Point mutations in a minibinder against a Frankiaceae SCO family protein

The target was an SCO family protein from Frankiaceae, possibly a single domain of it, and the binder was a 71-residue minibinder.

Target sequence: MPKPTTTLTDAAGNPFDLRAATAGKVTMVFFGFTSCPDICPTTMADLAAARSLLTPAQREDLKVVFVATDPERDTPAAVRRWLGQFDASFIGVTGTWDDVVGLAGQLGVPLAPPRQDPDGARVVPHGSQVTAFGPDGVARVAYQAGTTVVDYAHDIPLLIRGEH

Starting binder sequence: QFSSRAAATRLLMKIFKELGIQPTKEEFQKIRDAMHERFFKGMDGMTAEEVLKKKGLTLKNMKKWVLKQLQ

This is the structural model for those sequences.
């Protein structure tokens, strides 16, 4: 599965083209929101830890892209600030709900629209998987919830070399 | 605001960086899981700094603890 062509918005407010911005790099894509209580910060921290275990050359060959699923609350600046607490190299992108769900659909990531529970609590959708693209721009792996730092750190060098 | 797992992961990354130690991925995972279980479980929504303050621990204490886990 090739990288999708949907254009989103980066933290500076500029158009973001996933293919162009990540060309030639192993690319991890995750859909989430900054007020997520568990899976989103756990996933980002684990990816940051895995990146910290790579050689400098391997770090340069890896891109991590966070796609915000709560555009009403997660401004580009808020996403950049939140991601910086994990790893300053992580790329935060935003867009309209239609563009985000379109991108997620192309990657097979199920997203439901935001809703309120009967008690008034807001439910915001997020992905539970990380999609990994090889340097050739082809999706190689969908990492599910429960993937560990060991799993990411083991696989990233293999993905860089095309051996996964 | 982070999950307790994310807070433990970030603290361990900081400690290894400050100690100048490059762990194996297996060492990192094992020590992170132990750190979370021993100090961070039940502490969701708190930063690592807040967890340590609540438990009466310092970063120096945690560095010593991490060094012990590497033995």

The site was largely helical, comprising target residues from P41 to L53, flanked by patches around Q85 and F86 and around V149 to H154. The binder's N-terminal loop and first helix lay against target D38 to A49 and the F86 patch. Its next loop and second helix met target D46, A49, S52, L53 and the V149 patch.

All structures and outcomes here express how a computational model judged the interface, and none was measured experimentally. Each variant was made from, and compared with, the best design so far, called the incumbent. Mutations always refer to the binder.

(1) Q22D changed a loop glutamine that hydrogen-bonded to the backbone of target S52. The variant was predicted to bind more weakly and was set aside. It could not be placed reliably on the target, but a negative charge may be unwelcome beside backbone carbonyls.

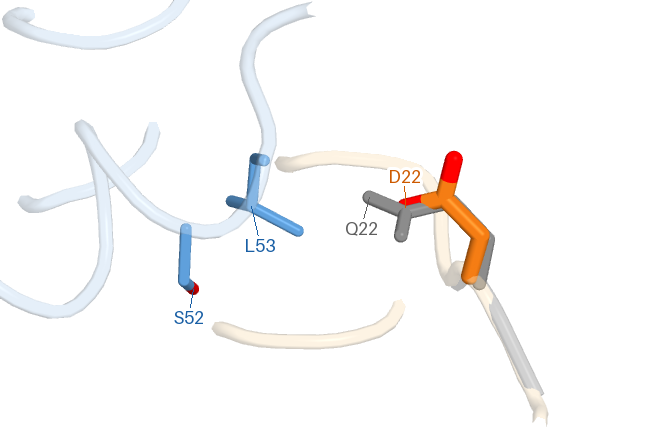
Q22D overlaid on the earlier design's pose near target S52 and L53, with the old side chain gray, the new one orange and target residues blue. These views use one predicted model apiece and draw its polar contacts as dashes; the text goes by what most predictions agree on, which may be fewer bonds.

(2) Q1N shortened the N-terminal residue, which had no consistent contact with the target. Predicted affinity increased, and the variant became the incumbent. N1 only grazed target W82, while binder Q29 lost contact with target T148, so the contacts do not readily explain the gain.

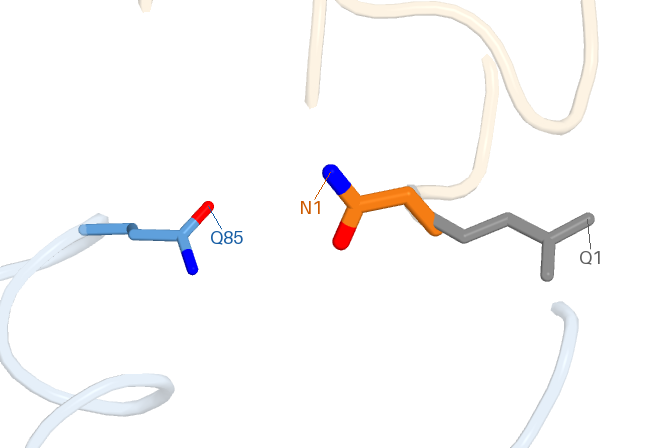
Q1N, shown with target Q85.

(3) Q29E altered a second-helix glutamine that hydrogen-bonded to the backbone of target V149 and rested against V150. The result was a large predicted loss, and the incumbent stayed. No dependable pose emerged. Glutamate has glutamine's shape but lacks its amide donor, which the target backbone probably required.

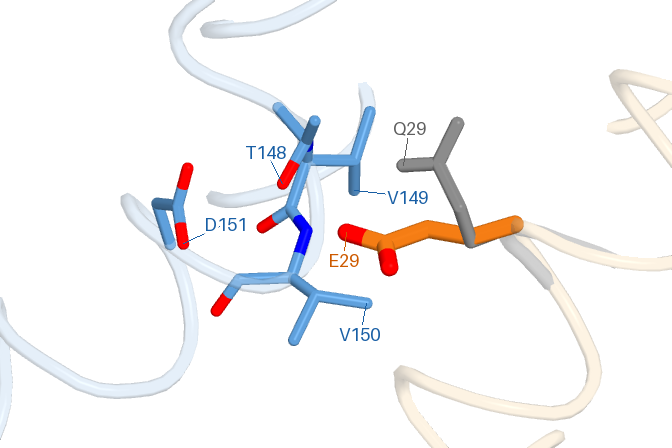
Q29E overlaid on the earlier pose, with target T148, V149, V150 and D151.

(4) Q29N shortened the same glutamine, which faced target V149 and V150, by one methylene. This was predicted to weaken binding greatly and was not kept. The binder's placement was uncertain, but the outcome suggests that an amide here must also be long enough to reach the backbone.

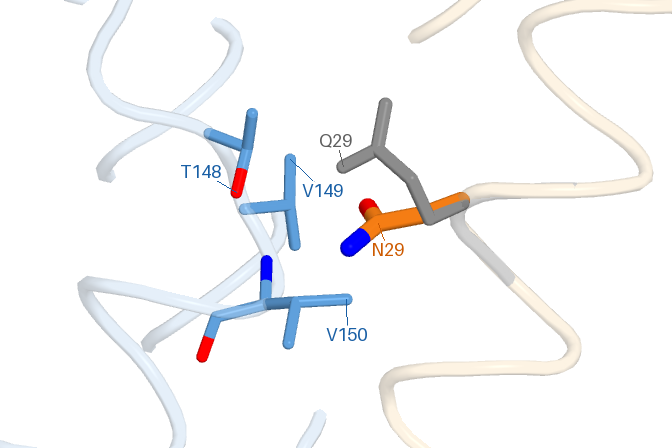
Q29N overlaid on the earlier pose, with target T148, V149 and V150.

(5) R32E reversed the charge of a second-helix arginine that formed a salt bridge with target D46. Predicted affinity decreased sharply, leaving the incumbent in place. Although no trustworthy pose was obtained, the likely cause was the exchange of an attractive ion pair for repulsion between carboxylates.

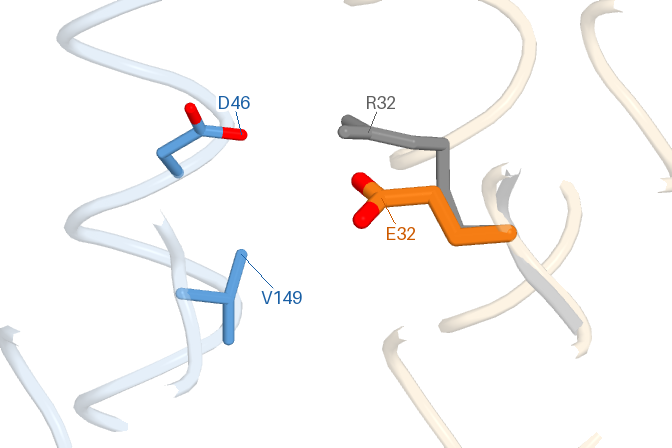
R32E overlaid on the earlier pose, with target D46 and V149.

(6) A6V enlarged a first-helix alanine lying against target P41. The predicted effect was negative, and alanine was retained. V6 touched target P41, T42 and A45, and binder F2 and Q22 gained contacts with target P41 and L53, respectively. However, binder S3 lost its contact with target D38 and its hydrogen bond to T42, and binder F28 parted from target V149. The branched side chain may have wedged the binder out of its former fit.

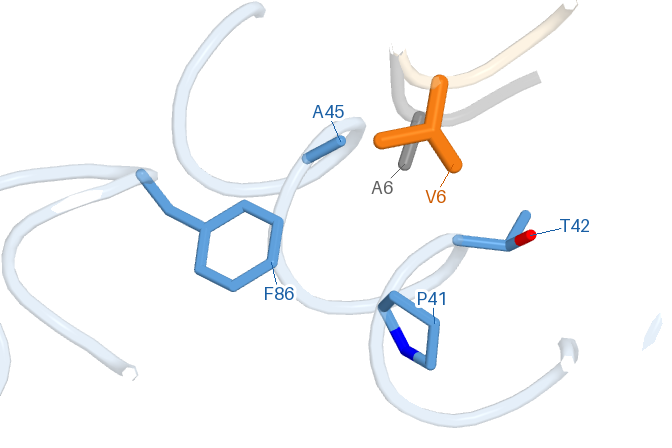
A6V, shown with target P41, T42, A45 and F86.

(7) Q29T put a branched, hydroxyl-bearing residue where glutamine met the backbone of target V149 and leaned on V150. The variant was predicted to bind far more weakly and was discarded. Its pose was unresolved. Together with Q29E and Q29N, it suggested that the position needed both length and a hydrogen-bond donor.

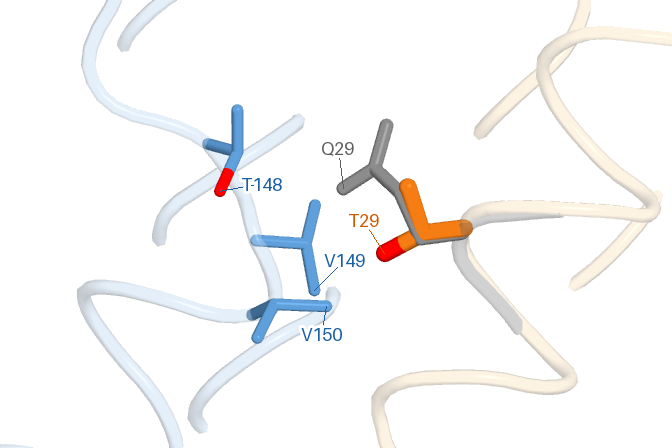
Q29T overlaid on the earlier pose, with target T148, V149 and V150.

(8) F2M replaced a phenylalanine in the N-terminal loop that sat against target Q85 and F86. A large predicted gain made this the new incumbent. M2 kept both contacts, and the backbone of binder N1 now hydrogen-bonded to target W82 and to the backbone of target T34. Flexible methionine plausibly let the terminus settle where the rigid ring had not.

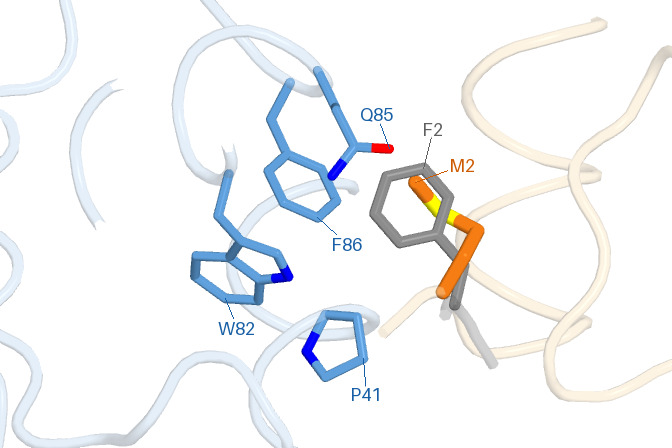
F2M, shown with target P41, W82, Q85 and F86.

(9) R5Q changed a first-helix arginine that had paired with target D38 in the starting design but, in the incumbent, only lay against target T42. Predicted affinity decreased steeply, and the mutation was dropped. The model gave no reliable arrangement of the complex. A polar amide may have been a poor substitute for arginine's aliphatic stem.

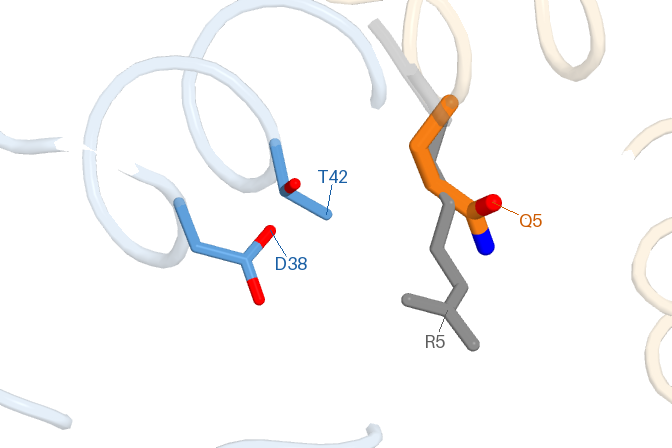
R5Q, shown with target D38 and T42.

(10) R10L replaced a first-helix arginine that touched target Q85 and hydrogen-bonded to its backbone. The variant was predicted to bind more tightly and was carried forward. L10 instead nestled against target A45 and F86, and covering these nonpolar side chains probably outweighed the lost hydrogen bond.

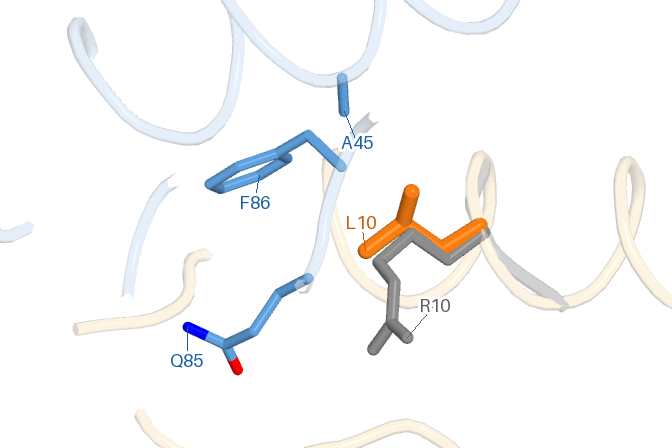
R10L, shown with target A45, Q85 and F86.

(11) M2F restored phenylalanine, now in the presence of binder L10, where methionine contacted target Q85 and F86. The reversion was predicted to weaken binding, so methionine stayed. F2 touched the same residues, but binder N1 lost its hydrogen bonds to target T34 and W82 and its contact with S35. This supported the inference that position 2 acted through the seating of its neighbor.

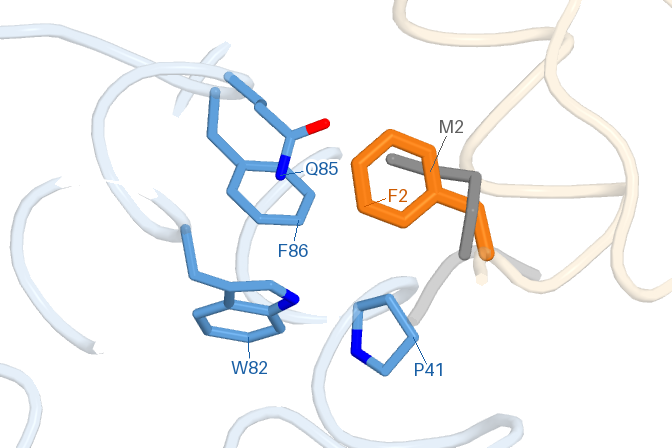
M2F, shown with target P41, W82, Q85 and F86.

(12) N1D placed a carboxylate on the terminal residue, which touched target S35 and C36 and hydrogen-bonded to T34 and W82. Predicted affinity was essentially unchanged, and the incumbent stood. D1 kept all but the contact with target C36. Both hydrogen bonds used the binder's backbone, which may explain why the charge mattered little.

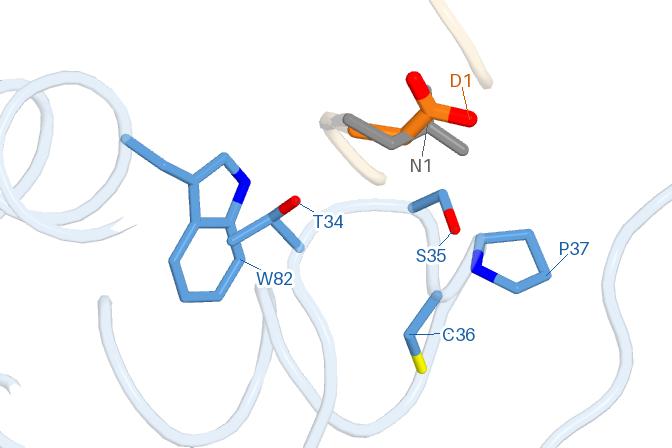
N1D, shown with target T34, S35, C36, P37 and W82.

(13) R5L substituted leucine for the arginine lying against target T42. The predicted effect was neutral, and arginine was retained. L5 made the same contact. Set beside R5Q, this suggested that nonpolar surface mattered more here than positive charge.

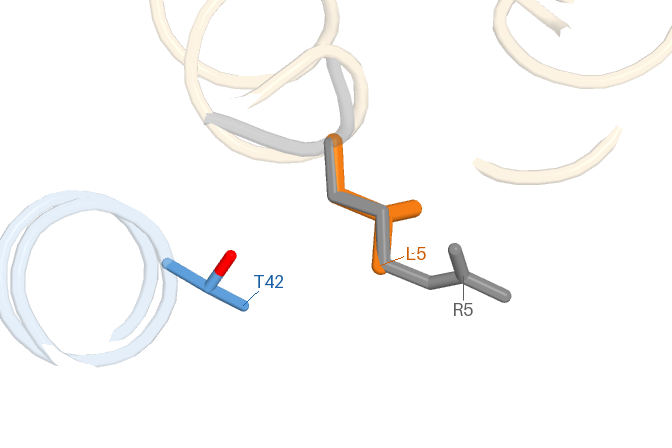
R5L, shown with target T42.

(14) T24Y introduced an aromatic ring at a loop threonine that only brushed target L53. The predicted effect was strongly negative, and the variant was rejected. Y24 made marginal contact with target V150. Binder Q22 lost its hydrogen bond to target S52, and binder K25 its contact with target V150. Binder S3 traded packing against target D38 for a hydrogen bond to it, binder M13 reached target S52, and binder K17 approached the like-charged target R59. The ring may have shifted the whole binder into a less favorable position.

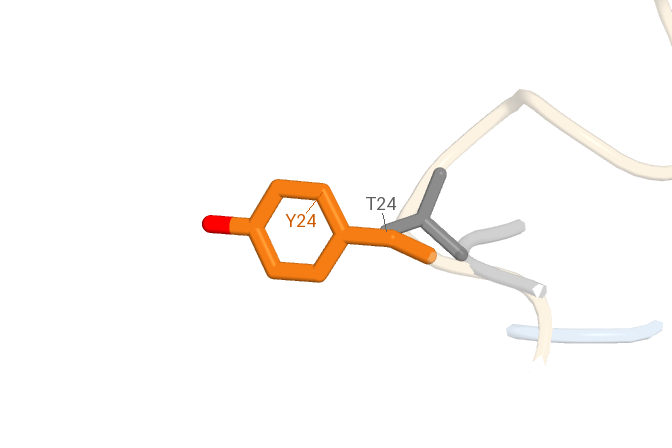
T24Y, with the old binder overlaid on the new pose and no target residue near enough to draw.

(15) K25T shortened a second-helix lysine that lay across target V150, A153 and H154. Predicted binding was about the same, so the incumbent remained. T25 touched target L53 and A153, while binder Q22 lost its bond to target S52 and binder F28 its contact with target V149. The new packing may have offset these losses, or they may have cost little.

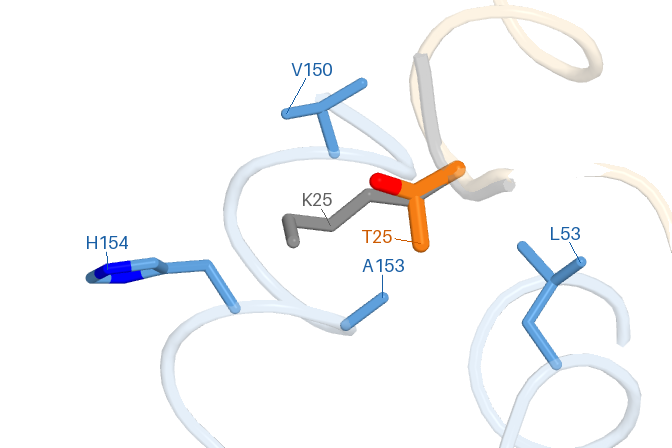
K25T, shown with target L53, V150, A153 and H154.

(16) K30R exchanged one basic residue for another at a second-helix position with no persistent target contact. Predicted affinity held steady, and the mutation was not adopted. R30 likewise stayed clear of the target, which probably accounts for the result.

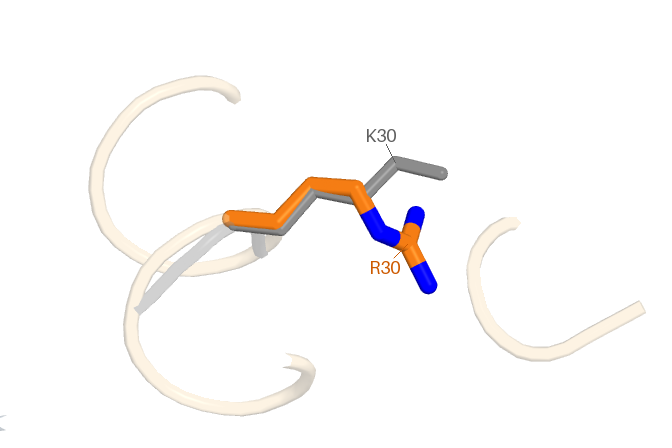
K30R, with no target residue near enough to draw.

(17) K25V put valine in place of the lysine contacting target V150, A153 and H154. There was no appreciable predicted gain or loss, and lysine stayed. V25 met target L53, V150 and A153, and binder E26 gained a hydrogen bond to target H154. Binder Q22 again lost its bond to target S52. Position 25 apparently needed no charge, and the predicted penalty of Q22D may have owed more to its carboxylate than to a missing bond.

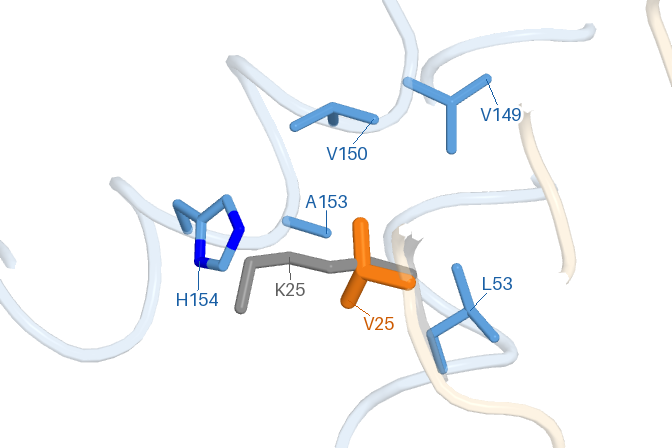
K25V, shown with target L53, V149, V150, A153 and H154.

(18) S3Y enlarged a loop serine that touched target D38 and hydrogen-bonded to T42. The variant was predicted to bind much more weakly and was not kept. Y3 lay against target P37 and P41 instead, and binder N1 lost its hydrogen bonds to target T34 and W82 and its contact with S35. The ring probably could not fit serine's space and dislodged the terminus.

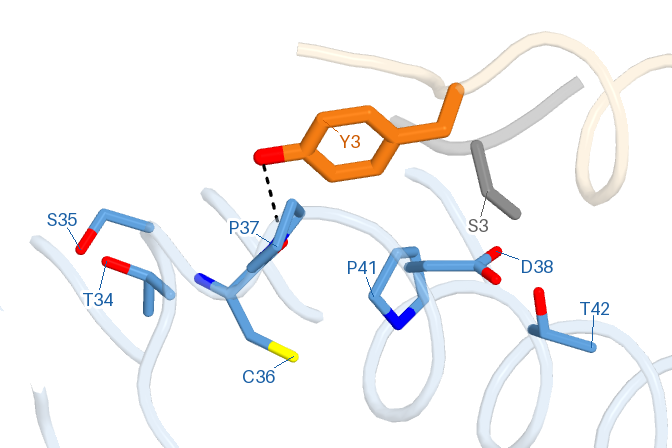
S3Y, shown with target T34 to D38, P41 and T42.

The best design overall was variant 10, which carried Q1N, F2M and R10L. It was predicted to bind far more tightly than the starting design, and its interface was modelled with confidence.

Final binder sequence: NMSSRAAATLLLMKIFKELGIQPTKEEFQKIRDAMHERFFKGMDGMTAEEVLKKKGLTLKNMKKWVLKQLQ

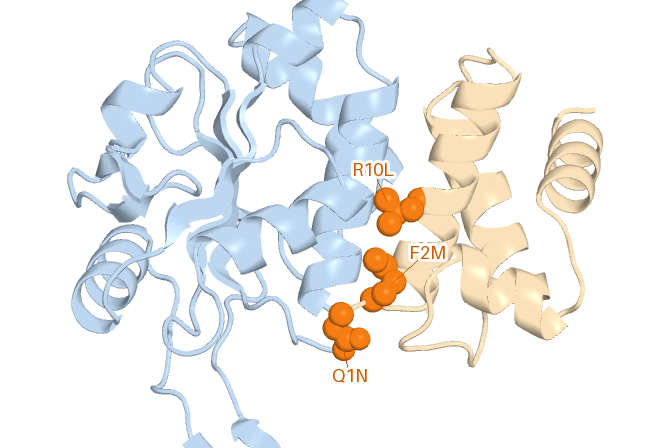
The final complex, with the target pale blue, the binder pale orange and side chains that differ from the start as orange spheres.

Against this target, the predictions favor a binder whose N-terminal backbone lies against target T34 and W82. That arrangement went with asparagine or aspartate at binder position 1, methionine rather than phenylalanine at 2, and a small serine at 3. In the first helix, they favor alanine over valine at 6, leucine at 10 against target A45 and F86, and arginine or leucine at 5 to offer aliphatic surface to target T42. In the second helix, they favor glutamine at 29 to reach the backbone of target V149 and V150, and arginine at 32 opposite target D46. Binder T9, M13, P23 and F28 covered the nonpolar stretch from target A45 to L53, although their contributions were not tested, and binder positions 25 and 30 tolerated the mutations tried.

The predictions disfavor acidic residues at binder positions 22, 29 and 32, shorter side chains at 29, glutamine at 5, and bulky tyrosine at loop positions 3 and 24. They also caution against adding local contacts at the expense of the fit elsewhere in the interface.